# Nanobody variants against a Gloeothece DUF4327 protein

The binder covered a largely helical patch of a DUF4327 domain-containing protein from Gloeothece, with leucine, valine and aromatic side chains flanked by lysines and an acidic edge. All structures and binding outcomes here were computed, not measured.

Target sequence: MTNQVAHPMVKFQRKVTTLVESKVIKSSDSIWKLALLYGDEWSFWKKELLDFGFTMQDPVQEVLLVEAWDEE

Starting nanobody (VHH, 123 residues): QVQLVESGGGLAKPGGSLRLSCVATGTIFIIAFMGWYRQAPGKDRELVAEINILGSTNYADSVKGRFTISRDDAKNAVYLQMSDLKSEDTAVYYCNILELDLSREIPERYDYWGQGTRVTVSS

Structure prediction before any mutation:
């Protein structure tokens, strides 16, 4: 599953996991709420999520459940 | 309610250093962003530095490499370490926080500003 170079979304996923564990956001919150926490860098992560097949209305929990990002 | 207590401003010589501090009290929601803005006489207020809850920072080009922002969420504090000060850095510096209520279906944003602390770099 994991390659020699970790997919950049693995790091993003870990940050989102931390936000949920510290109760900054709920796993039931929509993905778009992350934009309020990220600021300018959100445009990059939003594009990656959309490319993977997410919508901004999907719950954050769906991001946390991804086991492999290298499938595009 | 929310109060911002600023300290650390004052008079410095060119090449000198100052450390600004700002402590927020009375917050009940998430502090998503903390930052520093400045306003020189006759100019618009400009962003100096900001730091989000994830630790990501954004600096004005004019201060990159000279100023460092940090936050301490245990104390609800934000700091600006200013080094290699220049006369162009003379301004009133304002602490700013963005508090977010994410518990609502439509999130609420609350901006709070300090009264400002003067920094003068003279010579």
């Amino acid at each position: 599953m994991t390659n020699q170079v970790a997919h950049p979304m693995v790091k993003f996923q870990r940050k989102v996991t931390t936000l949920v564990e510290s109760k900054v956001i709920k796993s039931s919150d929509s993905i778009w709420k992350l934009a309020l926490l990220y600021g300018d860098e959100w445009s990059f992560w939003k594009k990656e999520l959309l490319d993977f097949g997410f919508t901004m209305q999907d719950p954050v929990q769906e991001v946390l459940l991804v086991e492999a990002w290298d499938e595009e | 309610q929310v109060q911002l207590v600023e300290s650390g401003g004052g008079l410095a010589k060119p090449g000198g250093s100052l450390r600004l501090s700002c402590v927020a009290t009375g917050t009940i929601f998430i502090i998503a962003f903390m930052g520093w803005y400045r306003q020189a006489p006759g100019k618009d207020r400009e962003l100096v530095a900001e730091i989000n809850i994830l630790g990501s920072t954004n600096y004005a080009d004019s201060v990159k490499g000279r100023f460092t922002i940090s936050r301490d969420d245990a104390k609800n504090a934000v700091y600006l370490q200013m080094s290699d000060l220049k006369s162009e850095d003379t301004a009133v510096y304002y602490c700013n926080i963005l508090e977010l209520d994410l518990s609502r279906e439509i999130p609420e944003r609350y901006d709070y500003w300090g009264q400002g602390t003067r920094v003068t770099v003279s010579s």

Numbering runs sequentially along each chain, rather than by an antibody scheme. Initially, the binder's CDR1 lay against target V24, L37 and G39, its CDR2 reached from L19 and Y38 to E41, and its CDR3 covered W32, K33, L36 and L37. Each variant was built on and compared with the best design so far, called the reference.

## 1. R109→W

A note on R109→W: predicted binding went down. Binder R109, in CDR3, had only grazed target L36, and with tryptophan there no reliable placement emerged. So marginal a contact does not explain the decline. The starting design remained the reference.

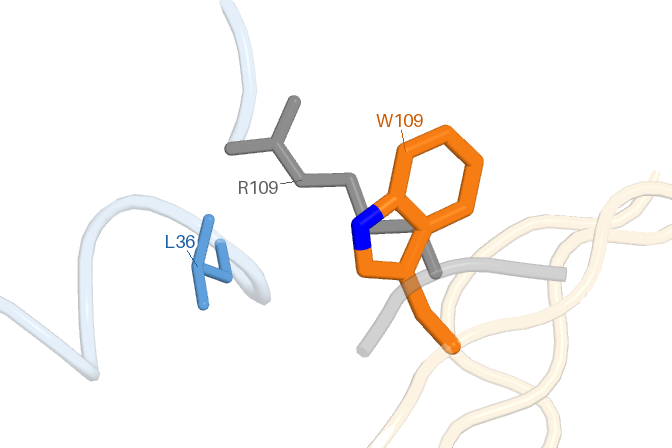
R109→W near target L36, overlaid on the earlier pose, with the old side chain gray, the new one orange and target residues blue. Throughout, dashed lines are the polar contacts of just the one model drawn; the description keeps to bonds found in a majority of the models.

## 2. F33→I + I53→Y

The F33→I + I53→Y variant was predicted to be less able to bind the target. Binder F33 (CDR1) had rested on target L37 and G39, and binder I53 (CDR2) on V24 and L37. The variant's position was uncertain. Removing one ring and adding another may have spoiled the fit around L37, but the effects could not be separated. Neither was kept.

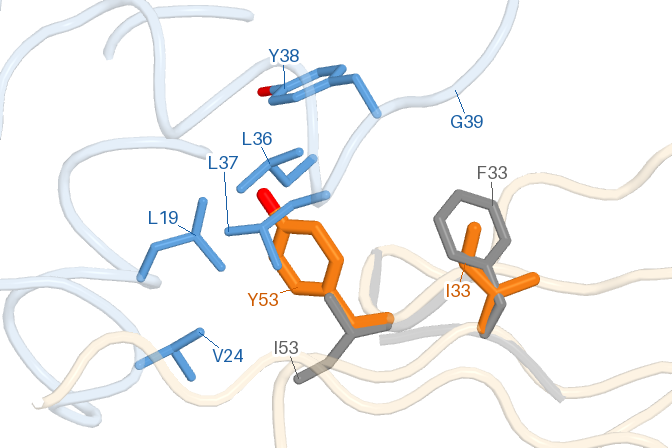
F33→I + I53→Y overlaid on the earlier pose, near target V24, L37 and G39.

## 3. L54→H + R109→L

Modelled affinity following L54→H + R109→L turned out lower. Binder L54 (CDR2) had lain against target L19 and Y38, while R109 just brushed L36. No dependable complex was obtained. Polar histidine may suit that greasy patch poorly, although the loss of arginine could also have mattered. Both were dropped.

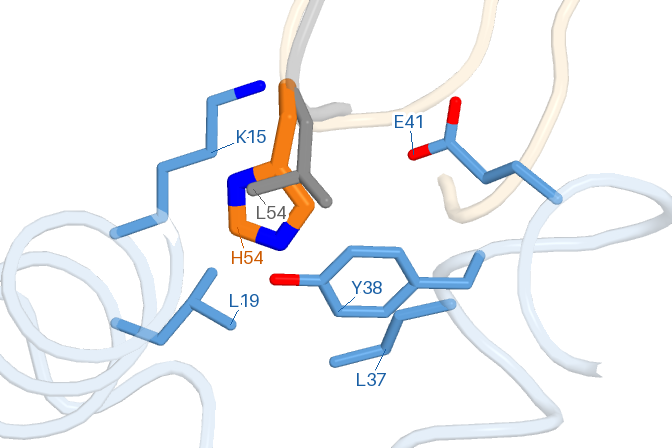
L54→H overlaid on the earlier pose, near target K15, L19 and Y38.

## 4. L100→Y

The computed effect of L100→Y on binding was positive. This CDR3 position contacted target L36 before and after, but tyrosine's broad ring plausibly covered the leucine better. Around target L37, binder A32 gained a contact and binder L102 lost one, suggesting that the loops had resettled. This variant became the reference.

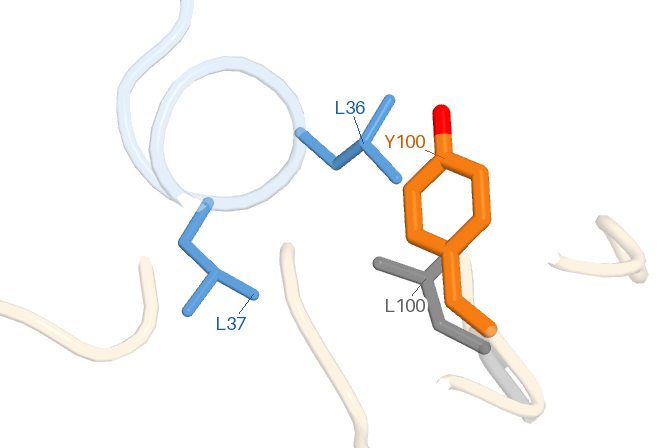
L100→Y beside target L36 and L37.

## 5. N52→R

N52→R was flagged as probably far looser than the reference in the prediction. Binder N52 (CDR2) had hydrogen-bonded to the backbone of target Y38, and the arginine variant could not be placed with confidence. The longer side chain may not have fitted among the neighbours it had in this design. Asparagine stayed.

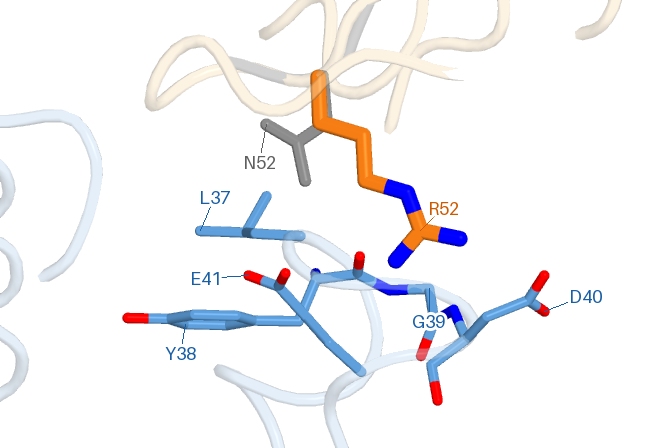
N52→R overlaid on the earlier pose, along target L37 to E41.

## 6. F33→Y + Y100→L

Introducing F33→Y + Y100→L gave a steep decline in predicted binding. Binder F33 had covered target L37 and G39, and Y100 had covered L36; the new contacts were unresolved. Reverting position 100 undid the earlier gain, and the added hydroxyl at 33 may have cost more. Both were discarded.

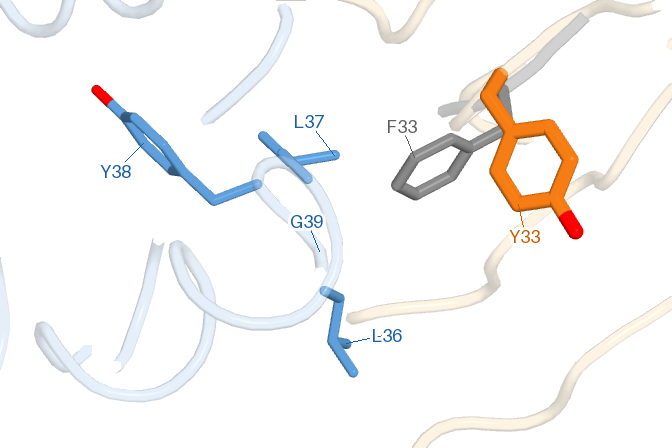
F33→Y overlaid on the earlier pose, near target L36 to G39.

## 7. P107→H

With P107→H, predicted binding went sharply down. Binder P107 (CDR3) had nestled against target W32, K33 and L36, whereas histidine yielded no trustworthy arrangement. Proline stacks well on aromatic rings and stiffens a loop, and either property may have been missed. It was retained.

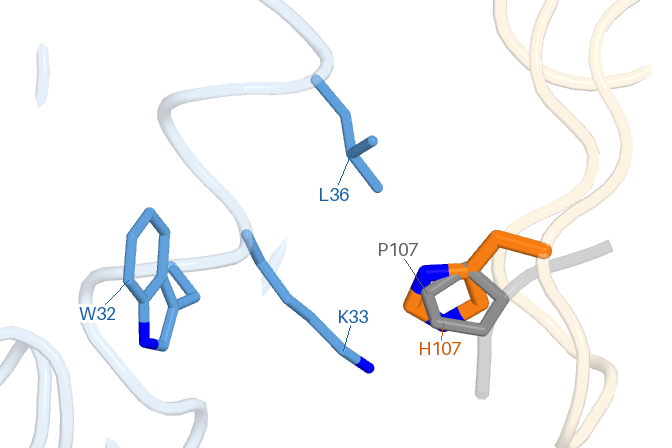
P107→H beside target W32, K33 and L36.

## 8. S56→G + L102→G

The S56→G + L102→G variant was expected to be much less able to bind. Binder S56 (CDR2) had hydrogen-bonded to target E41, and the backbone of L102 (CDR3) to target K33. The variant found no clear position. Glycine can still make backbone bonds, but it removes the serine hydroxyl and may have loosened both loops. Neither was adopted.

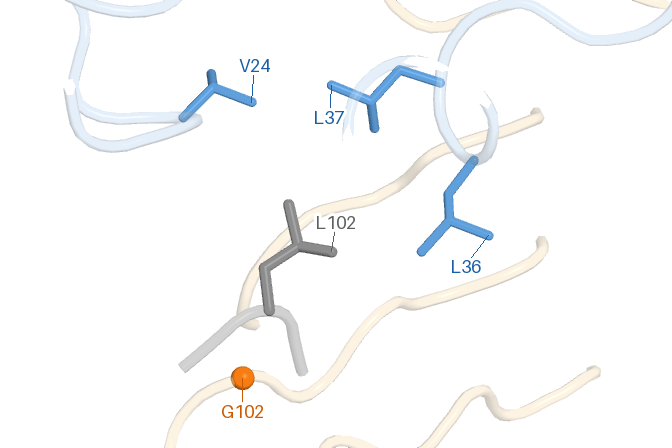
L102→G overlaid on the earlier pose, near target V24, L36 and L37.

## 9. Y100→I

Predicted affinity following Y100→I came out lower. The binder's tyrosine had leaned on target L36, and isoleucine left the binding geometry in doubt. With both leucine and isoleucine trailing tyrosine, hydrophobicity alone seemed insufficient here. Y100 stayed.

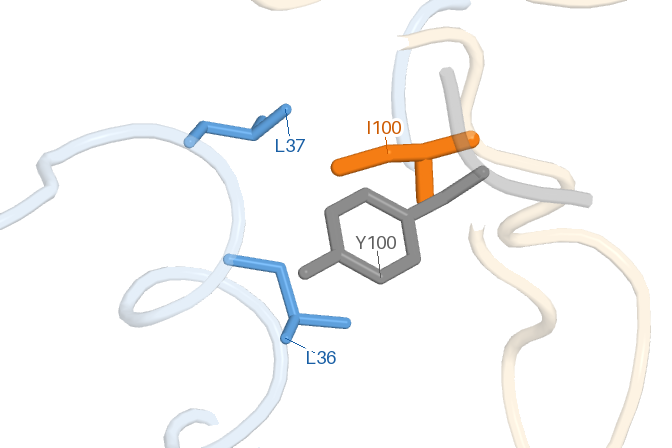
Y100→I beside target L36 and L37.

## 10. F33→H

The modelled effect of F33→H on binding was strongly negative. The binder's contacts with target L37 and G39 gave way to an uncertain complex. Every replacement tried for F33 had been smaller or more polar, and this isolated one suggested a preference for a full, nonpolar ring. The reference stood.

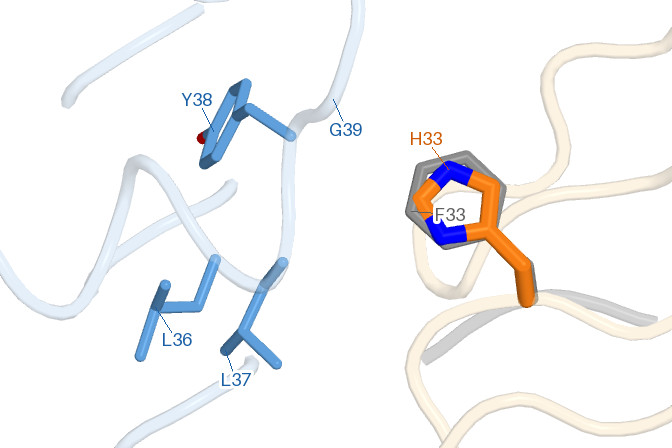
F33→H beside target L36 to G39.

## 11. E105→I + P107→Y

E105→I + P107→Y was flagged as probably much looser than the reference, as modelled. Binder E105 (CDR3) had only skimmed target W32 and K33, while P107 sat against both and L36. No convincing placement remained. Losing proline again was a likely cause, though removing an acid near K33 could have contributed. Both were rejected.

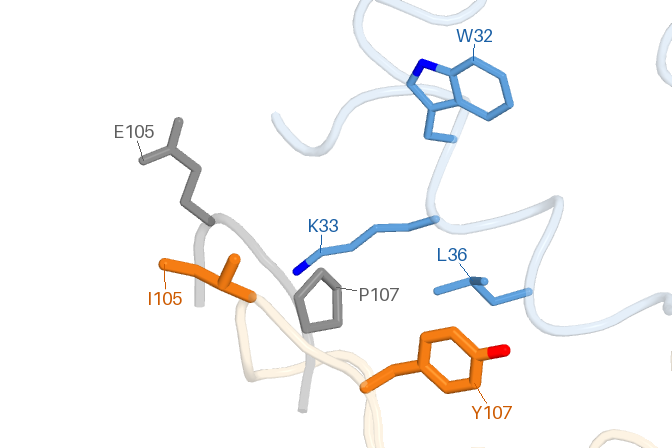
E105→I + P107→Y beside target W32, K33 and L36.

## 12. L102→H + P107→N

Introducing L102→H + P107→N brought a large decline in expected binding. The backbone of binder L102 had bonded to target K33, next to the surface held by P107. Where the variant sat was unclear. Two polar residues may have matched this partly nonpolar helix face poorly, and proline was again absent. Neither was carried forward.

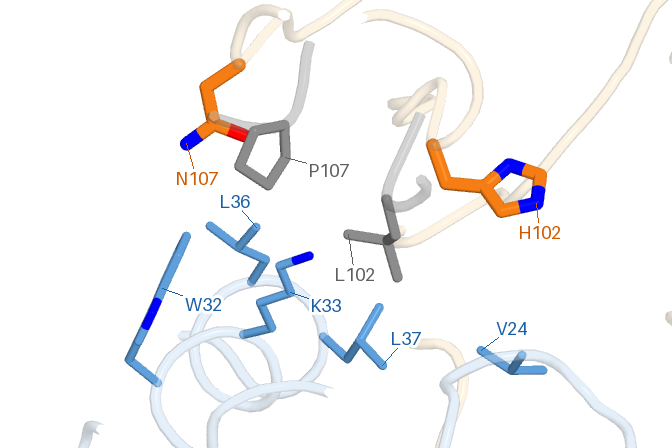
L102→H + P107→N overlaid on the earlier pose, near target W32, K33, L36 and L37.

## 13. I30→V + N58→K

A note on I30→V + N58→K: computed binding went up. In the binder's CDR1, valine kept isoleucine's contact with target V24. In CDR2, N58 had made no lasting contact, whereas K58 formed a salt bridge with target D40. That charge pairing was the likelier source of the gain, though it was not tested alone. Both entered the reference.

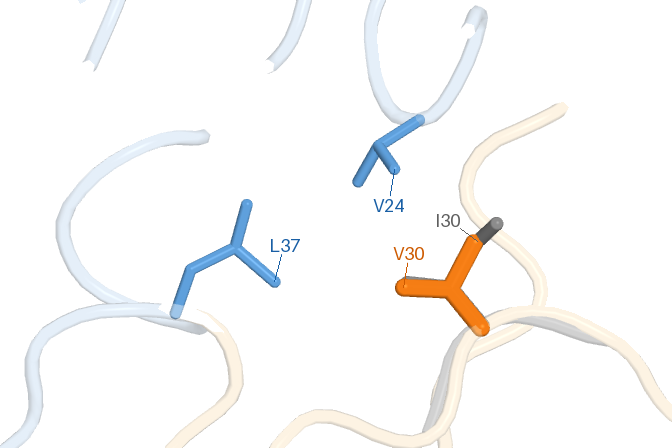
I30→V beside target V24 and L37.

## 14. L54→F + Y100→W + L102→T

The L54→F + Y100→W + L102→T variant was predicted to be far less able to bind. In this reference, binder L54 touched target K15, L19 and Y38, Y100 touched L36, and L102 met L37 while bonding to K33 through its backbone. The variant lacked a reliable fit. Crowding at 54 or lost nonpolar contact at 102 were possible causes, but none was isolated. All three were dropped.

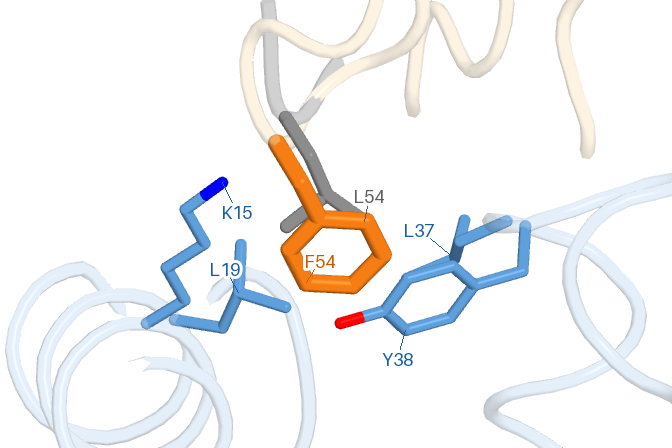
L54→F beside target K15, L19, L37 and Y38.

## 15. N52→R + L54→V + R104→K

Predicted affinity following N52→R + L54→V + R104→K turned out higher. Binder N52, by then hydrogen-bonded to target E41, became an arginine lying along Y38 and G39. V54 kept target K15 and Y38 and exchanged L19 for L37, while K104 (CDR3) preserved the backbone bond to K33. Binder F33 lost its contact with L37.

Arginine alone had fared badly in variant 5, so its effect apparently depended on context. The smaller valine may have made room, but positions 30, 58 and 104 also differed. The trio joined the reference.

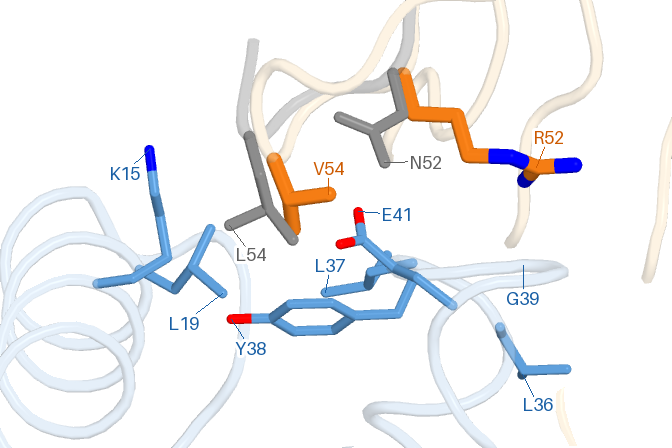
N52→R + L54→V near target K15, L19, L37, Y38, G39 and E41.

## 16. S56→G + Y100→W

The computed effect of S56→G + Y100→W on binding was roughly neutral. Binder G56 hardly reached target E41, forfeiting serine's hydrogen bond, while W100 stayed on L36 and added a hydrogen bond to its backbone. Binder R52 gained a salt bridge with E41 and left G39, which binder F33 picked up. Gains and losses may have cancelled. Both substitutions were evidently tolerable here, but the reference was unchanged.

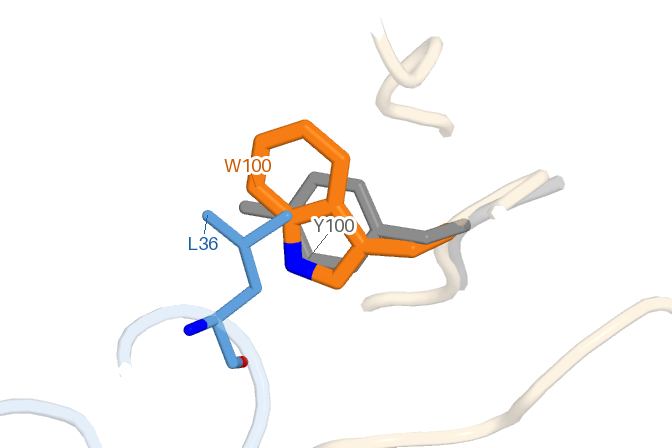
Y100→W beside target L36.

## 17. R52→W + S56→Y

R52→W + S56→Y was flagged as probably tighter than the reference in the prediction. Binder W52 kept arginine's contacts with target Y38 and G39 and extended to L37. Y56 traded serine's hydrogen bond to E41 for packing against D40 and E41. Broader coverage by the two rings plausibly outweighed that lost bond and a new, potentially repulsive approach of binder E50 to target D40. The pair was adopted.

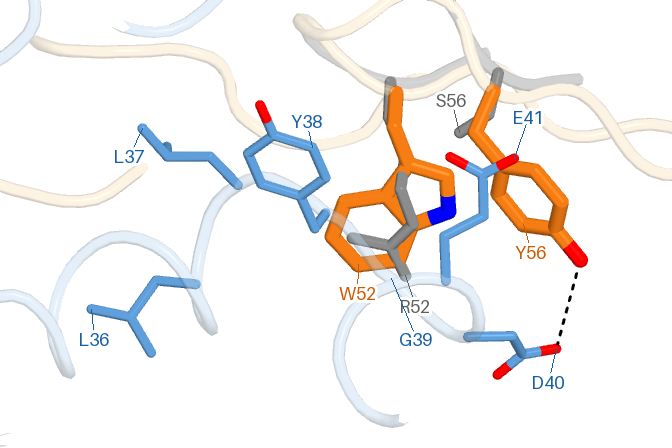
R52→W + S56→Y along target L36 to E41.

## 18. Y100→L + L102→Y + S103→A

Introducing Y100→L + L102→Y + S103→A produced a large decline in predicted binding. Binder L100 still touched target L36. Y102 hydrogen-bonded to the backbone of K33 and lay against K33, L36 and L37, while A103 lost serine's faint contact with K26. Binder E105 gained a backbone bond to K33 as K104 lost its own, A32 left L37, and E50 no longer sat close to D40.

The new contacts did not translate into a gain. Losing the ring at 100 and rearranging CDR3 may have outweighed them. None of the three was kept.

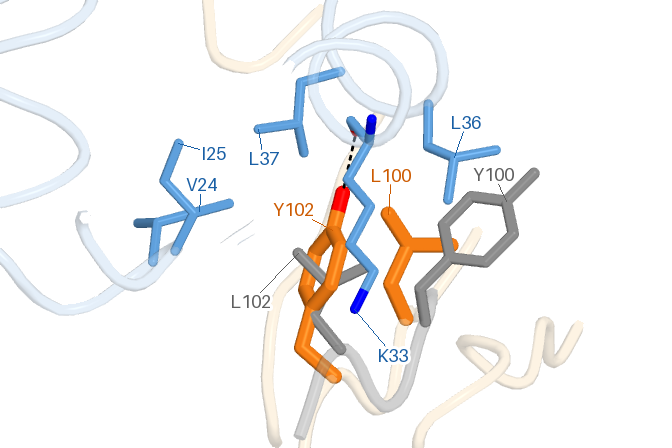
Y100→L + L102→Y near target V24, K33, L36 and L37.

## Final design

Variant 17 was the best overall, carrying I30→V + N52→W + L54→V + S56→Y + N58→K + L100→Y + R104→K. It was predicted to bind far better than the start, with moderate confidence in the modelled interface.

Final sequence: QVQLVESGGGLAKPGGSLRLSCVATGTIFVIAFMGWYRQAPGKDRELVAEIWIVGYTKYADSVKGRFTISRDDAKNAVYLQMSDLKSEDTAVYYCNILEYDLSKEIPERYDYWGQGTRVTVSS

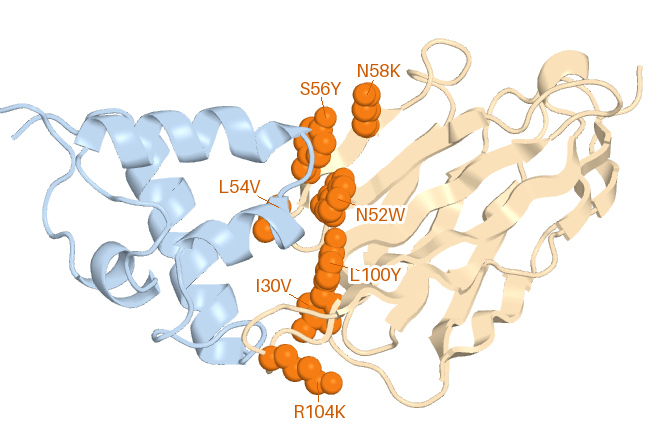
The final complex, with the target pale blue, the binder pale orange and side chains that differ from the start as orange spheres.

## What the target wants from a binder

The predictions favored nonpolar coverage of target V24 and L36 to G39. Binder V30, A32, I53 and V54 supplied compact side chains around V24, L37 and Y38, and W52 spanned L37 to G39. Over L36, position 100 preferred an aromatic ring: tyrosine had the clearest support, and tryptophan was tolerated in one combination.

At the target's acidic edge, the favored design placed binder Y56 against D40 and E41 and paired K58 with D40, although each arrived with another substitution. Binder E50 remained an untested charge mismatch there. On the other side, P107 covered target W32, K33 and L36, while the backbones of L102 and K104 bonded to K33.

The predictions argued against replacing binder P107, putting leucine or isoleucine at 100, or putting tryptophan at 109. They also favored keeping F33, though it was no longer a steady contact in the final design. Variants that changed L102 or put histidine or phenylalanine at 54 all fared worse, but always alongside other substitutions, so those cautions are weaker.